Designing a minibinder for a JAB domain-containing protein

The binder covers a mixed surface on a JAB domain-containing protein from Pseudomonadota: a helical stretch where leucines lie beside acidic residues, another with both polar and nonpolar side chains, and the neighbouring loops.

The target sequence is: MSEVTISDLASRYEHDLAAPERCGFVLPDGSVVEVQNICHEPADGFDIAAEDLLKYEDNAIASWHTHTGTDCNLTRDDLASFLNYPHLHHYIVGSDGVACYAVEQGRVVRAATYSSSRHAEEHPLRAD

The starting binder, 64 residues long, is: VFILYELIYKLMKMTPEEAAEILEEKIRYYESQDIEGDLEAIVEYRNAKRIYKNYKEAVEAERQ

Structure prediction before any mutation:
């Protein structure tokens, strides 16, 4: 499950990490759903409308979002966000690959770390 | 960022008992209101209940 999801997210988004940050959910059938980023500074964060949260949060198995021009490590804002949705896994797509985080006993932990094989060979200038 | 991360940061600076009291008050407030159709209030209510459940589970685990 997580390996297929990581591969899917990487193939969809790893090559297009320009602003704004993109975000969404993963459904139980493995579908990747993108929702609108409503953050007022969408290049440096993401936010999801209550309408979209209520539509997906009880059915989704995970969230995902991209980082603009940086790695897939957990930021302070991501930490707070993920703690608020402890029943979901959380995927971050960054310049160095995709990481999966989980919430265990009130802490955000890296559940799986998958570097894309493209990390050294997929530099920003590949868009020919 | 996801909604309500500032509440999480505030709660992290408290004892579990203080955090539970804050969350209980927030939950009682929403339960006393008619929030039907107020999607942001519904999300906040669900978040408060979810966070409260996690705090109770963490406290019980420490008591084991």
């Amino acid at each position: 499950m997580s390996e297929v999801t990581i591969s899917d997210l990487a193939s969809r988004y790893e090559h297009d990490l320009a602003a704004p940050e993109r975000c969404g959910f993963v459904l139980p059938d493995g579908s990747v759903v993108e929702v609108q980023n409503i953050c007022h500074e969408p290049a440096d964060g993401f936010d999801i409308a209550a309408e979209d949260l209520l539509k997906y949060e009880d059915n989704a198995i995970a969230s995902w979002h991209t980082h603009t021009g940086t790695d897939c490590n957990l930021t302070r804002d991501d930490l707070a966000s993920f703690l608020n949705y402890p029943h979901l896994h959380h995927y971050i797509v960054g310049s160095d690959g995709v990481a999966c985080y989980a919430v265990e006993q009130g802490r955000v932990v890296r559940a799986a770390t998958y570097s894309s094989s493209r990390h050294a060979e997929e530099h920003p200038l590949r868009a020919d | 960022v996801f909604i309500l991360y500032e509440l999480i940061y505030k709660l992290m600076k408290m004892t579990p008992e203080e955090a539970a009291e804050i969350l209980e008050e927030k939950i009682r407030y929403y339960e006393s209101q008619d929030i039907e159709g107020d999607l942001e209030a519904i999300v906040e209510y669900r978040n408060a209940k979810r966070i409260y459940k996690n705090y109770k589970e963490a406290v019980e685990a420490e008591r084991q």

All structures and effects on binding described here are computed, not measured. Each trial edits the incumbent, meaning the best binder so far, and is judged against it.

1. Binder V1 grazes target D47, while R46 in binder helix 3 lies against target L54 and forms salt bridges with E57 and D58. What do V1→M and R46→F do together? Predicted binding is reduced, and the starting design stays. The variant cannot be placed reliably, but losing the salt bridges is a plausible cause.

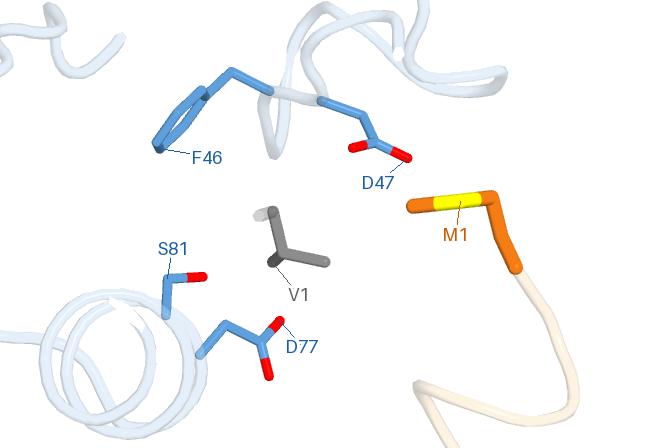
V1→M is overlaid on the earlier pose near target F46, D47, D77 and S81, with the old side chain gray, the new orange and the target blue. Throughout, dashed lines are the polar contacts of just the one model drawn; the text follows the consensus of the predictions, so the two can differ.

2. In helix 3, binder R50 pairs with target E57 and touches P86 and H87. How does R50→P fare? It is predicted to destabilize the complex and is dropped. No dependable pose emerges, though proline removes the charge and may distort the helix.

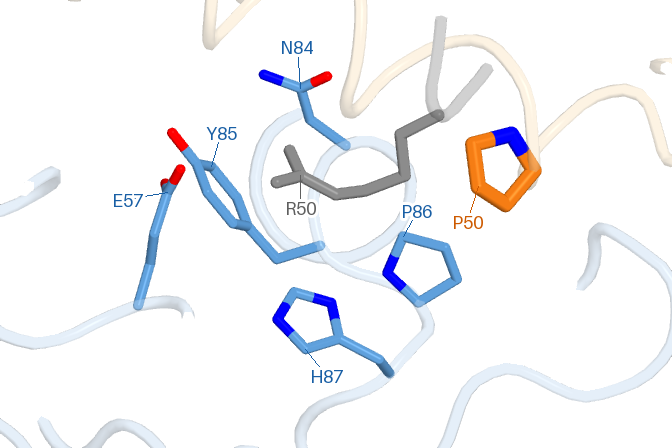
R50→P is overlaid on the earlier pose near target E57, P86 and H87.

3. Binder N47, in the same helix, hydrogen-bonds to target Y85. What follows from N47→A? Predicted binding is improved, making this the incumbent. Alanine only brushes target N84, so perhaps the hydrogen bond does not repay the cost of burying a larger, polar group.

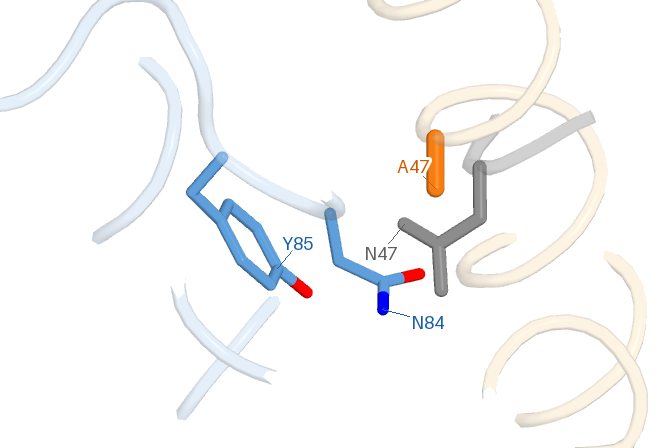
N47→A is shown beside target N84 and Y85.

4. What if R46→M alone replaces the binder arginine that spans target L54, E57 and D58? Predicted binding is reduced, and the edit is discarded. The pose is uncertain, but methionine offers length without charge, suggesting that the charge matters.

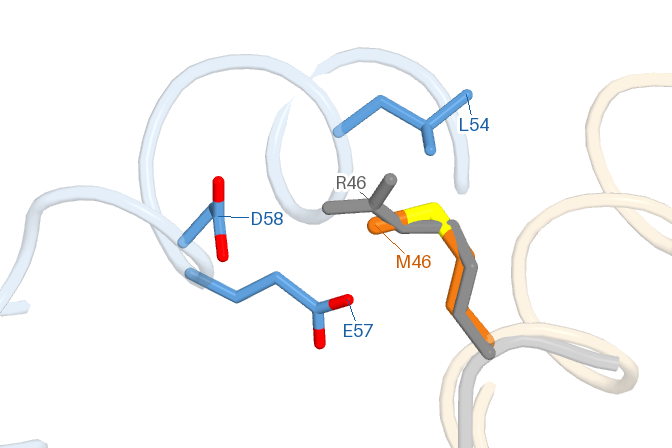
R46→M is shown with target L54, E57 and D58.

5. Binder F2, in the opening loop, now skims target D47, and V43 in helix 3 sits against target A50, L53 and L54. What comes of F2→M with V43→A? Predicted binding is essentially unchanged, so the incumbent stays. M2 gains packing and a backbone hydrogen bond with D47, while A43 keeps only L54. Gain and loss may cancel.

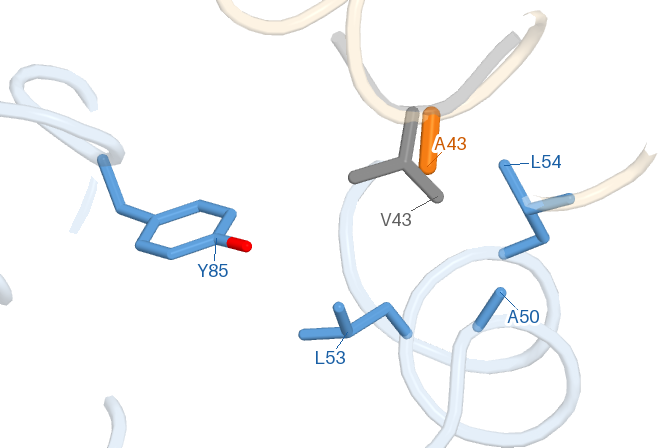
V43→A is shown with target A50, L53 and L54.

6. In helix 1, binder Y5 rests on target A80. What is the effect of Y5→S? Predicted binding is about the same, and tyrosine is retained. Serine scarcely reaches target A80 and N84, but binder I8 picks up N84, possibly compensating.

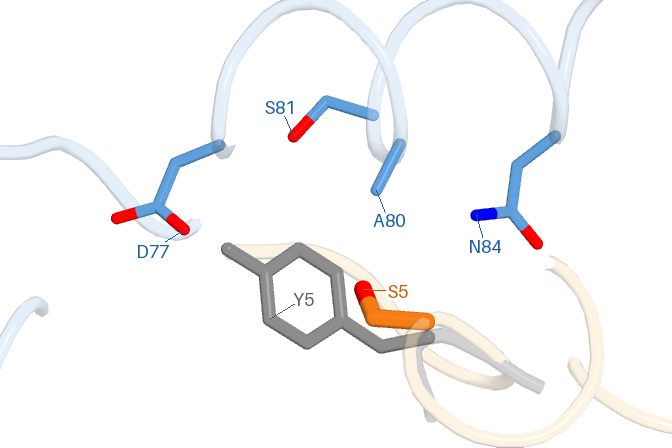
Y5→S is shown near target D77, A80 and N84.

7. Binder L4 grazes target N84, binder I51 lies against it, and binder Y9 touches target R76 and A80 while hydrogen-bonding to D77. How do L4→N, Y9→L and I51→M fare? They are predicted to stabilize the complex greatly, and all are kept. N4 hydrogen-bonds to N84, L9 retains R76, and M51 covers target L83 and N84. Helix 3 also gains target Q105 and G106. A better fit around N84 may explain the result, though no edit is isolated.

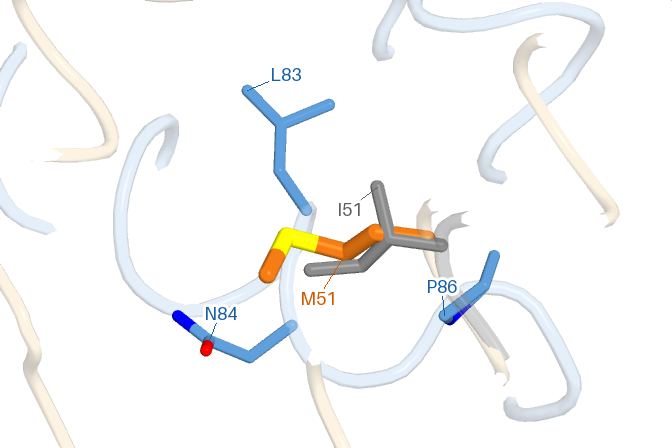
I51→M is shown with target L83, N84 and P86.

8. Binder I8 in helix 1 contacts target A80 and L83, whereas I22 in helix 2 has no lasting partner on the target. What happens with I8→A and I22→F? Predicted binding is reduced, and the pair is dropped. A8 keeps only A80, F22 stays off the interface, and binder Y5 loses target D77 and A80. Either lost packing or a disturbed fold could be responsible.

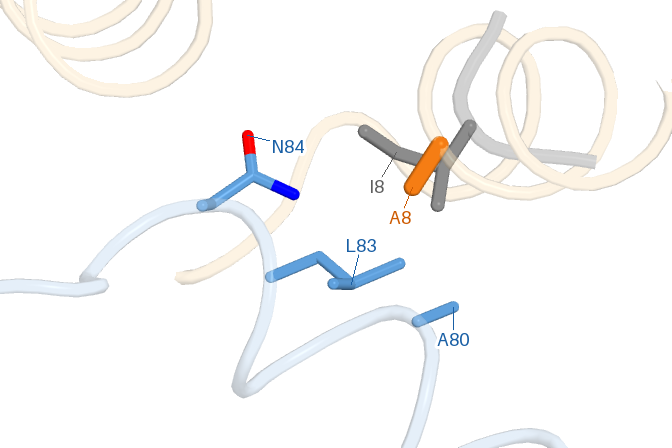
I8→A is shown with target A80, L83 and N84.

9. Binder N54 in helix 3 touches target P86 and hydrogen-bonds to the backbone of Q105 and G106. What if N54→S accompanies the same I8→A? This pair is predicted to stabilize the complex and joins the incumbent. S54 keeps only P86, A8 meets target L83, and binder L9 gains target L79 and A80. Smaller side chains may let the helices settle differently.

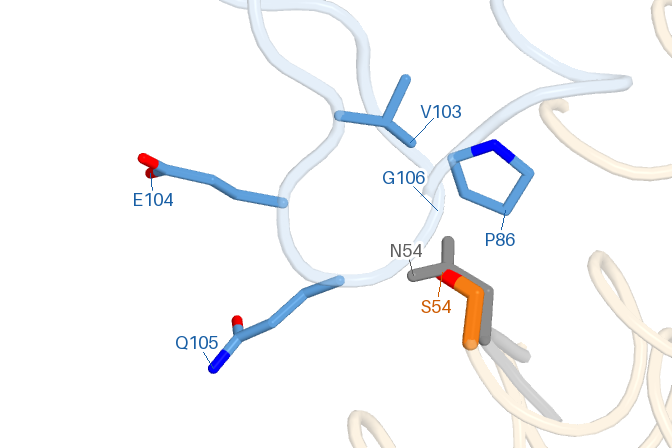
N54→S is shown with target P86, Q105 and G106.

10. Binder F2 lies against target D47, and L39 in helix 3 against target E51 and L54. What do F2→Y and L39→V bring? Predicted binding is improved, and both carry forward. Y2 adds a hydrogen bond to target D77, V39 sits on target A50 and L54, and binder V1 shifts its backbone pairing from target I48 to F46. The new hydroxyl and the repacking may both contribute.

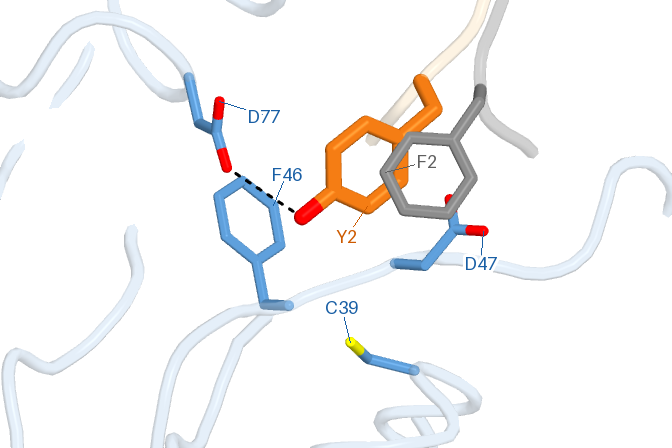
F2→Y is shown with target F46, D47 and D77.

11. Binder I3 touches target L53 and bonds through its backbone to N84, while binder R46 pairs with target E57 and D58. What results from I3→V and R46→G? Predicted binding is sharply reduced, so neither stays. V3 touches target N84 and Y85 but leaves L53, and G46 holds nothing. Lost salt bridges and a floppier helix are likely contributors.

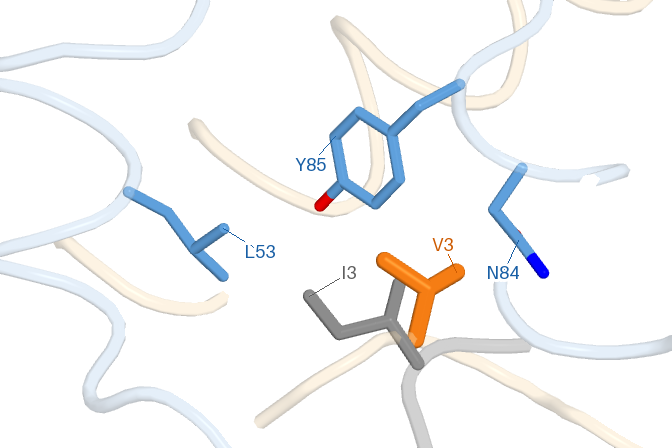
I3→V is shown with target L53, N84 and Y85.

12. With binder I3 on target L53 and N84, and binder V39 on target A50 and L54, how do I3→T and V39→A perform? They are predicted to destabilize the complex strongly, and the incumbent stands. T3 disengages, A39 makes only glancing contact, and binder V1 loses target F46 and I48. Shedding nonpolar surface probably loosens the fit.

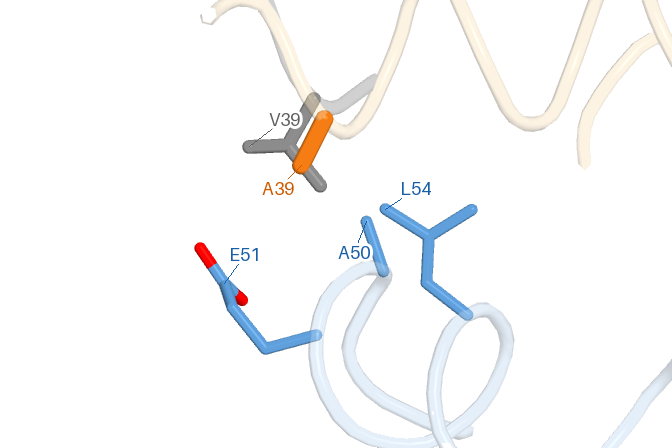
V39→A is shown with target A50, E51 and L54.

13. Binder R50 now forms salt bridges with target E57 and D58, and binder A61 just reaches target Q105. What about R50→Y with A61→Q? Predicted binding is reduced, and both are set aside. Y50 lies along target E57, Y85, P86 and H87 and hydrogen-bonds to D58, while Q61 remains peripheral. Neutral contacts apparently cannot replace the charge pairing.

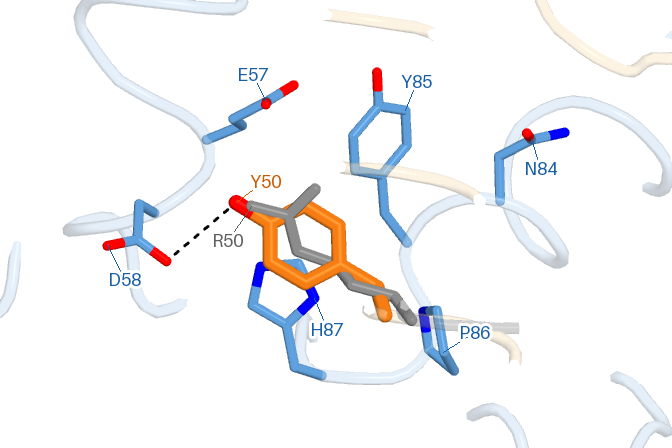
R50→Y is shown with target E57, D58, Y85, P86 and H87.

14. Binder V43 covers target A50, L53 and L54, and binder A47 meets target N84. Where do V43→A and A47→Q lead? Predicted binding is greatly reduced, and neither is adopted. Q47 hydrogen-bonds to target N84 and Y85, but A43 hardly makes contact. Since V43→A is tolerated in trial 5, crowding by glutamine is the likelier cause, although the surrounding sequence differs.

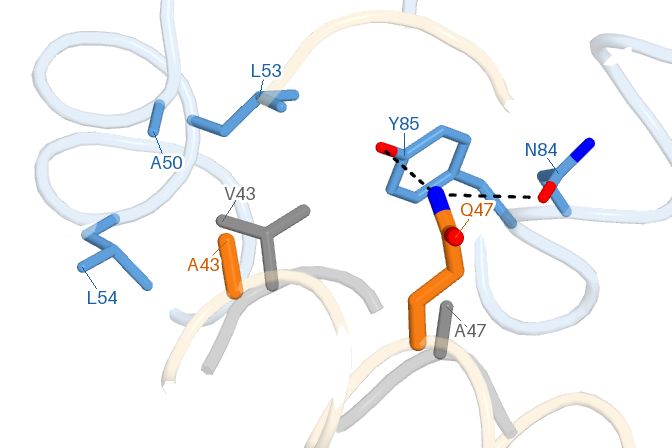
V43→A and A47→Q are shown with target A50, L54, N84 and Y85.

15. Binder M51 spans target L83 and N84, and binder V39 touches target A50 and L54. What do V39→A and M51→I do? They are predicted to destabilize the complex markedly and are dropped. A39 trades L54 for target E51, and I51 loses L83, suggesting that covering these leucines matters.

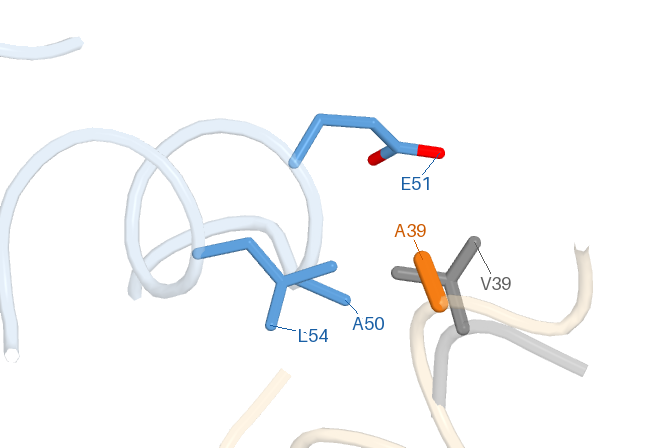
V39→A is shown beside target A50, E51 and L54.

16. Binder A8 touches target L83, binder R46 pairs with target E57 and D58, and binder Y55 meets target G106. How do A8→M, R46→Y and Y55→F fare? Predicted binding is greatly reduced, leaving the incumbent in place. There is no trustworthy pose to inspect, but the missing arginine is again a suspect.

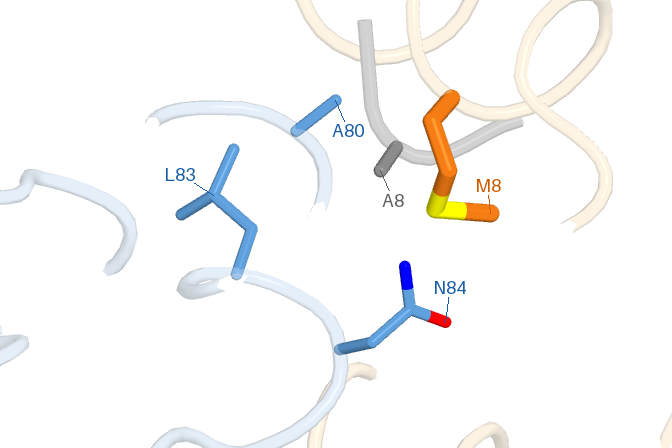
A8→M is shown with target A80, L83 and N84.

17. Binder M12 in helix 1 lies on target L79 and L83. What happens when M12→K joins R46→M, opposite target E57 and D58? The pair is predicted to destabilize the complex severely and is discarded. K12 still touches the leucines, while M46 only skims the arginine's former partners. A charge on nonpolar surface may compound the loss of salt bridges.

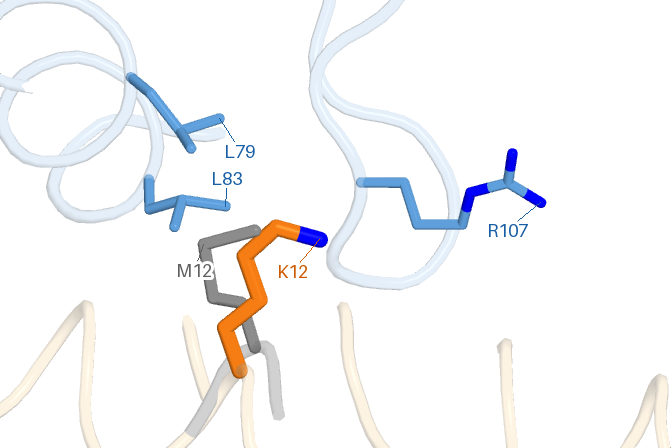
M12→K is shown with target L79, L83 and R107.

18. Binder M14, in the loop after helix 1, makes no persistent contact with the target. What does M14→Q change? Predicted binding is sharply reduced, so methionine stays. Q14 is also off the interface, though binder Y2 loses target D77. Direct contacts do not explain this; the methionine may support the binder's own shape.

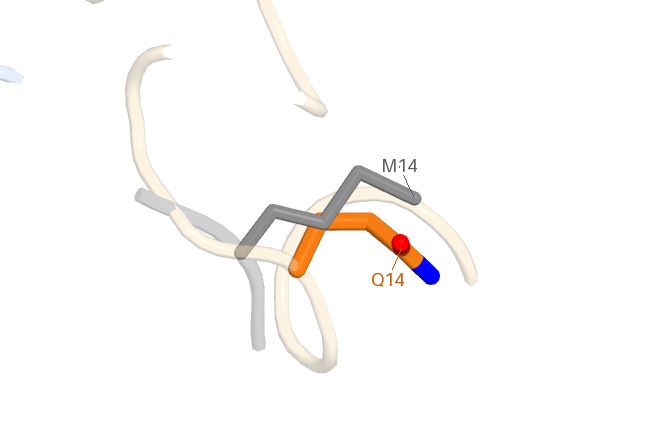
M14→Q is shown with no target residue close enough to draw.

19. Binder I3 contacts target L53 and N84, binder A47 also meets N84, and binder Y55 rests on target G106. What comes of I3→F, A47→N and Y55→F? Predicted binding is greatly reduced, and none is kept. F3 adds target F46, I48, S81 and Y85, N47 hydrogen-bonds to N84, and F55 keeps G106, but binder V1 and Y2 lose hydrogen bonds to target S81 and D77. The ring at position 3 may displace the loop, and asparagine reverses the helpful edit of trial 3.

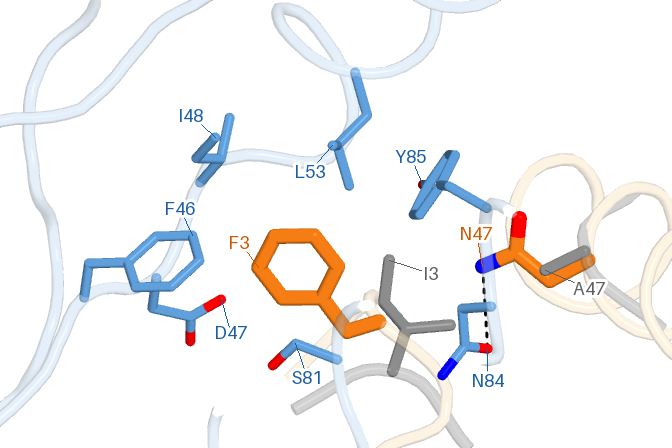
I3→F and A47→N are shown with target F46, I48, L53, N84 and Y85.

The best design is the incumbent from trial 10, carrying F2→Y, L4→N, I8→A, Y9→L, L39→V, N47→A, I51→M and N54→S. Its modelled interface is confident, and its predicted binding is greatly improved over the start.

Its sequence is: VYINYELALKLMKMTPEEAAEILEEKIRYYESQDIEGDVEAIVEYRAAKRMYKSYKEAVEAERQ

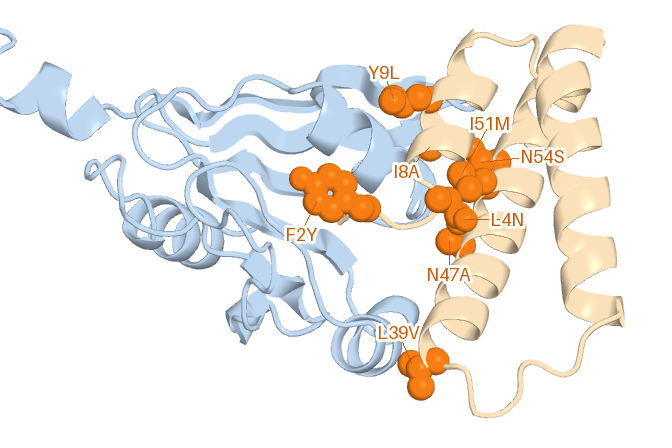
The final complex has the target in pale blue, the binder in pale orange and side chains that differ from the start as orange spheres.

Against this target, the predictions favor arginines at binder positions 46 and 50, facing target E57 and D58, and a small alanine at 47 beside target N84. On the less direct evidence of combined edits, they favor medium-sized nonpolar side chains: binder I3 and V39 on the patch around target L53 and L54, and binder L9, M12 and M51 around target L79 and L83. Hydrogen-bonding side chains at binder positions 2 and 4 appear to suit target D77 and N84, and small residues fit together at 8 and 54.

The predictions argue against removing either arginine, putting an amide side chain at 47, or replacing binder M14 with glutamine, even though it lies outside the interface.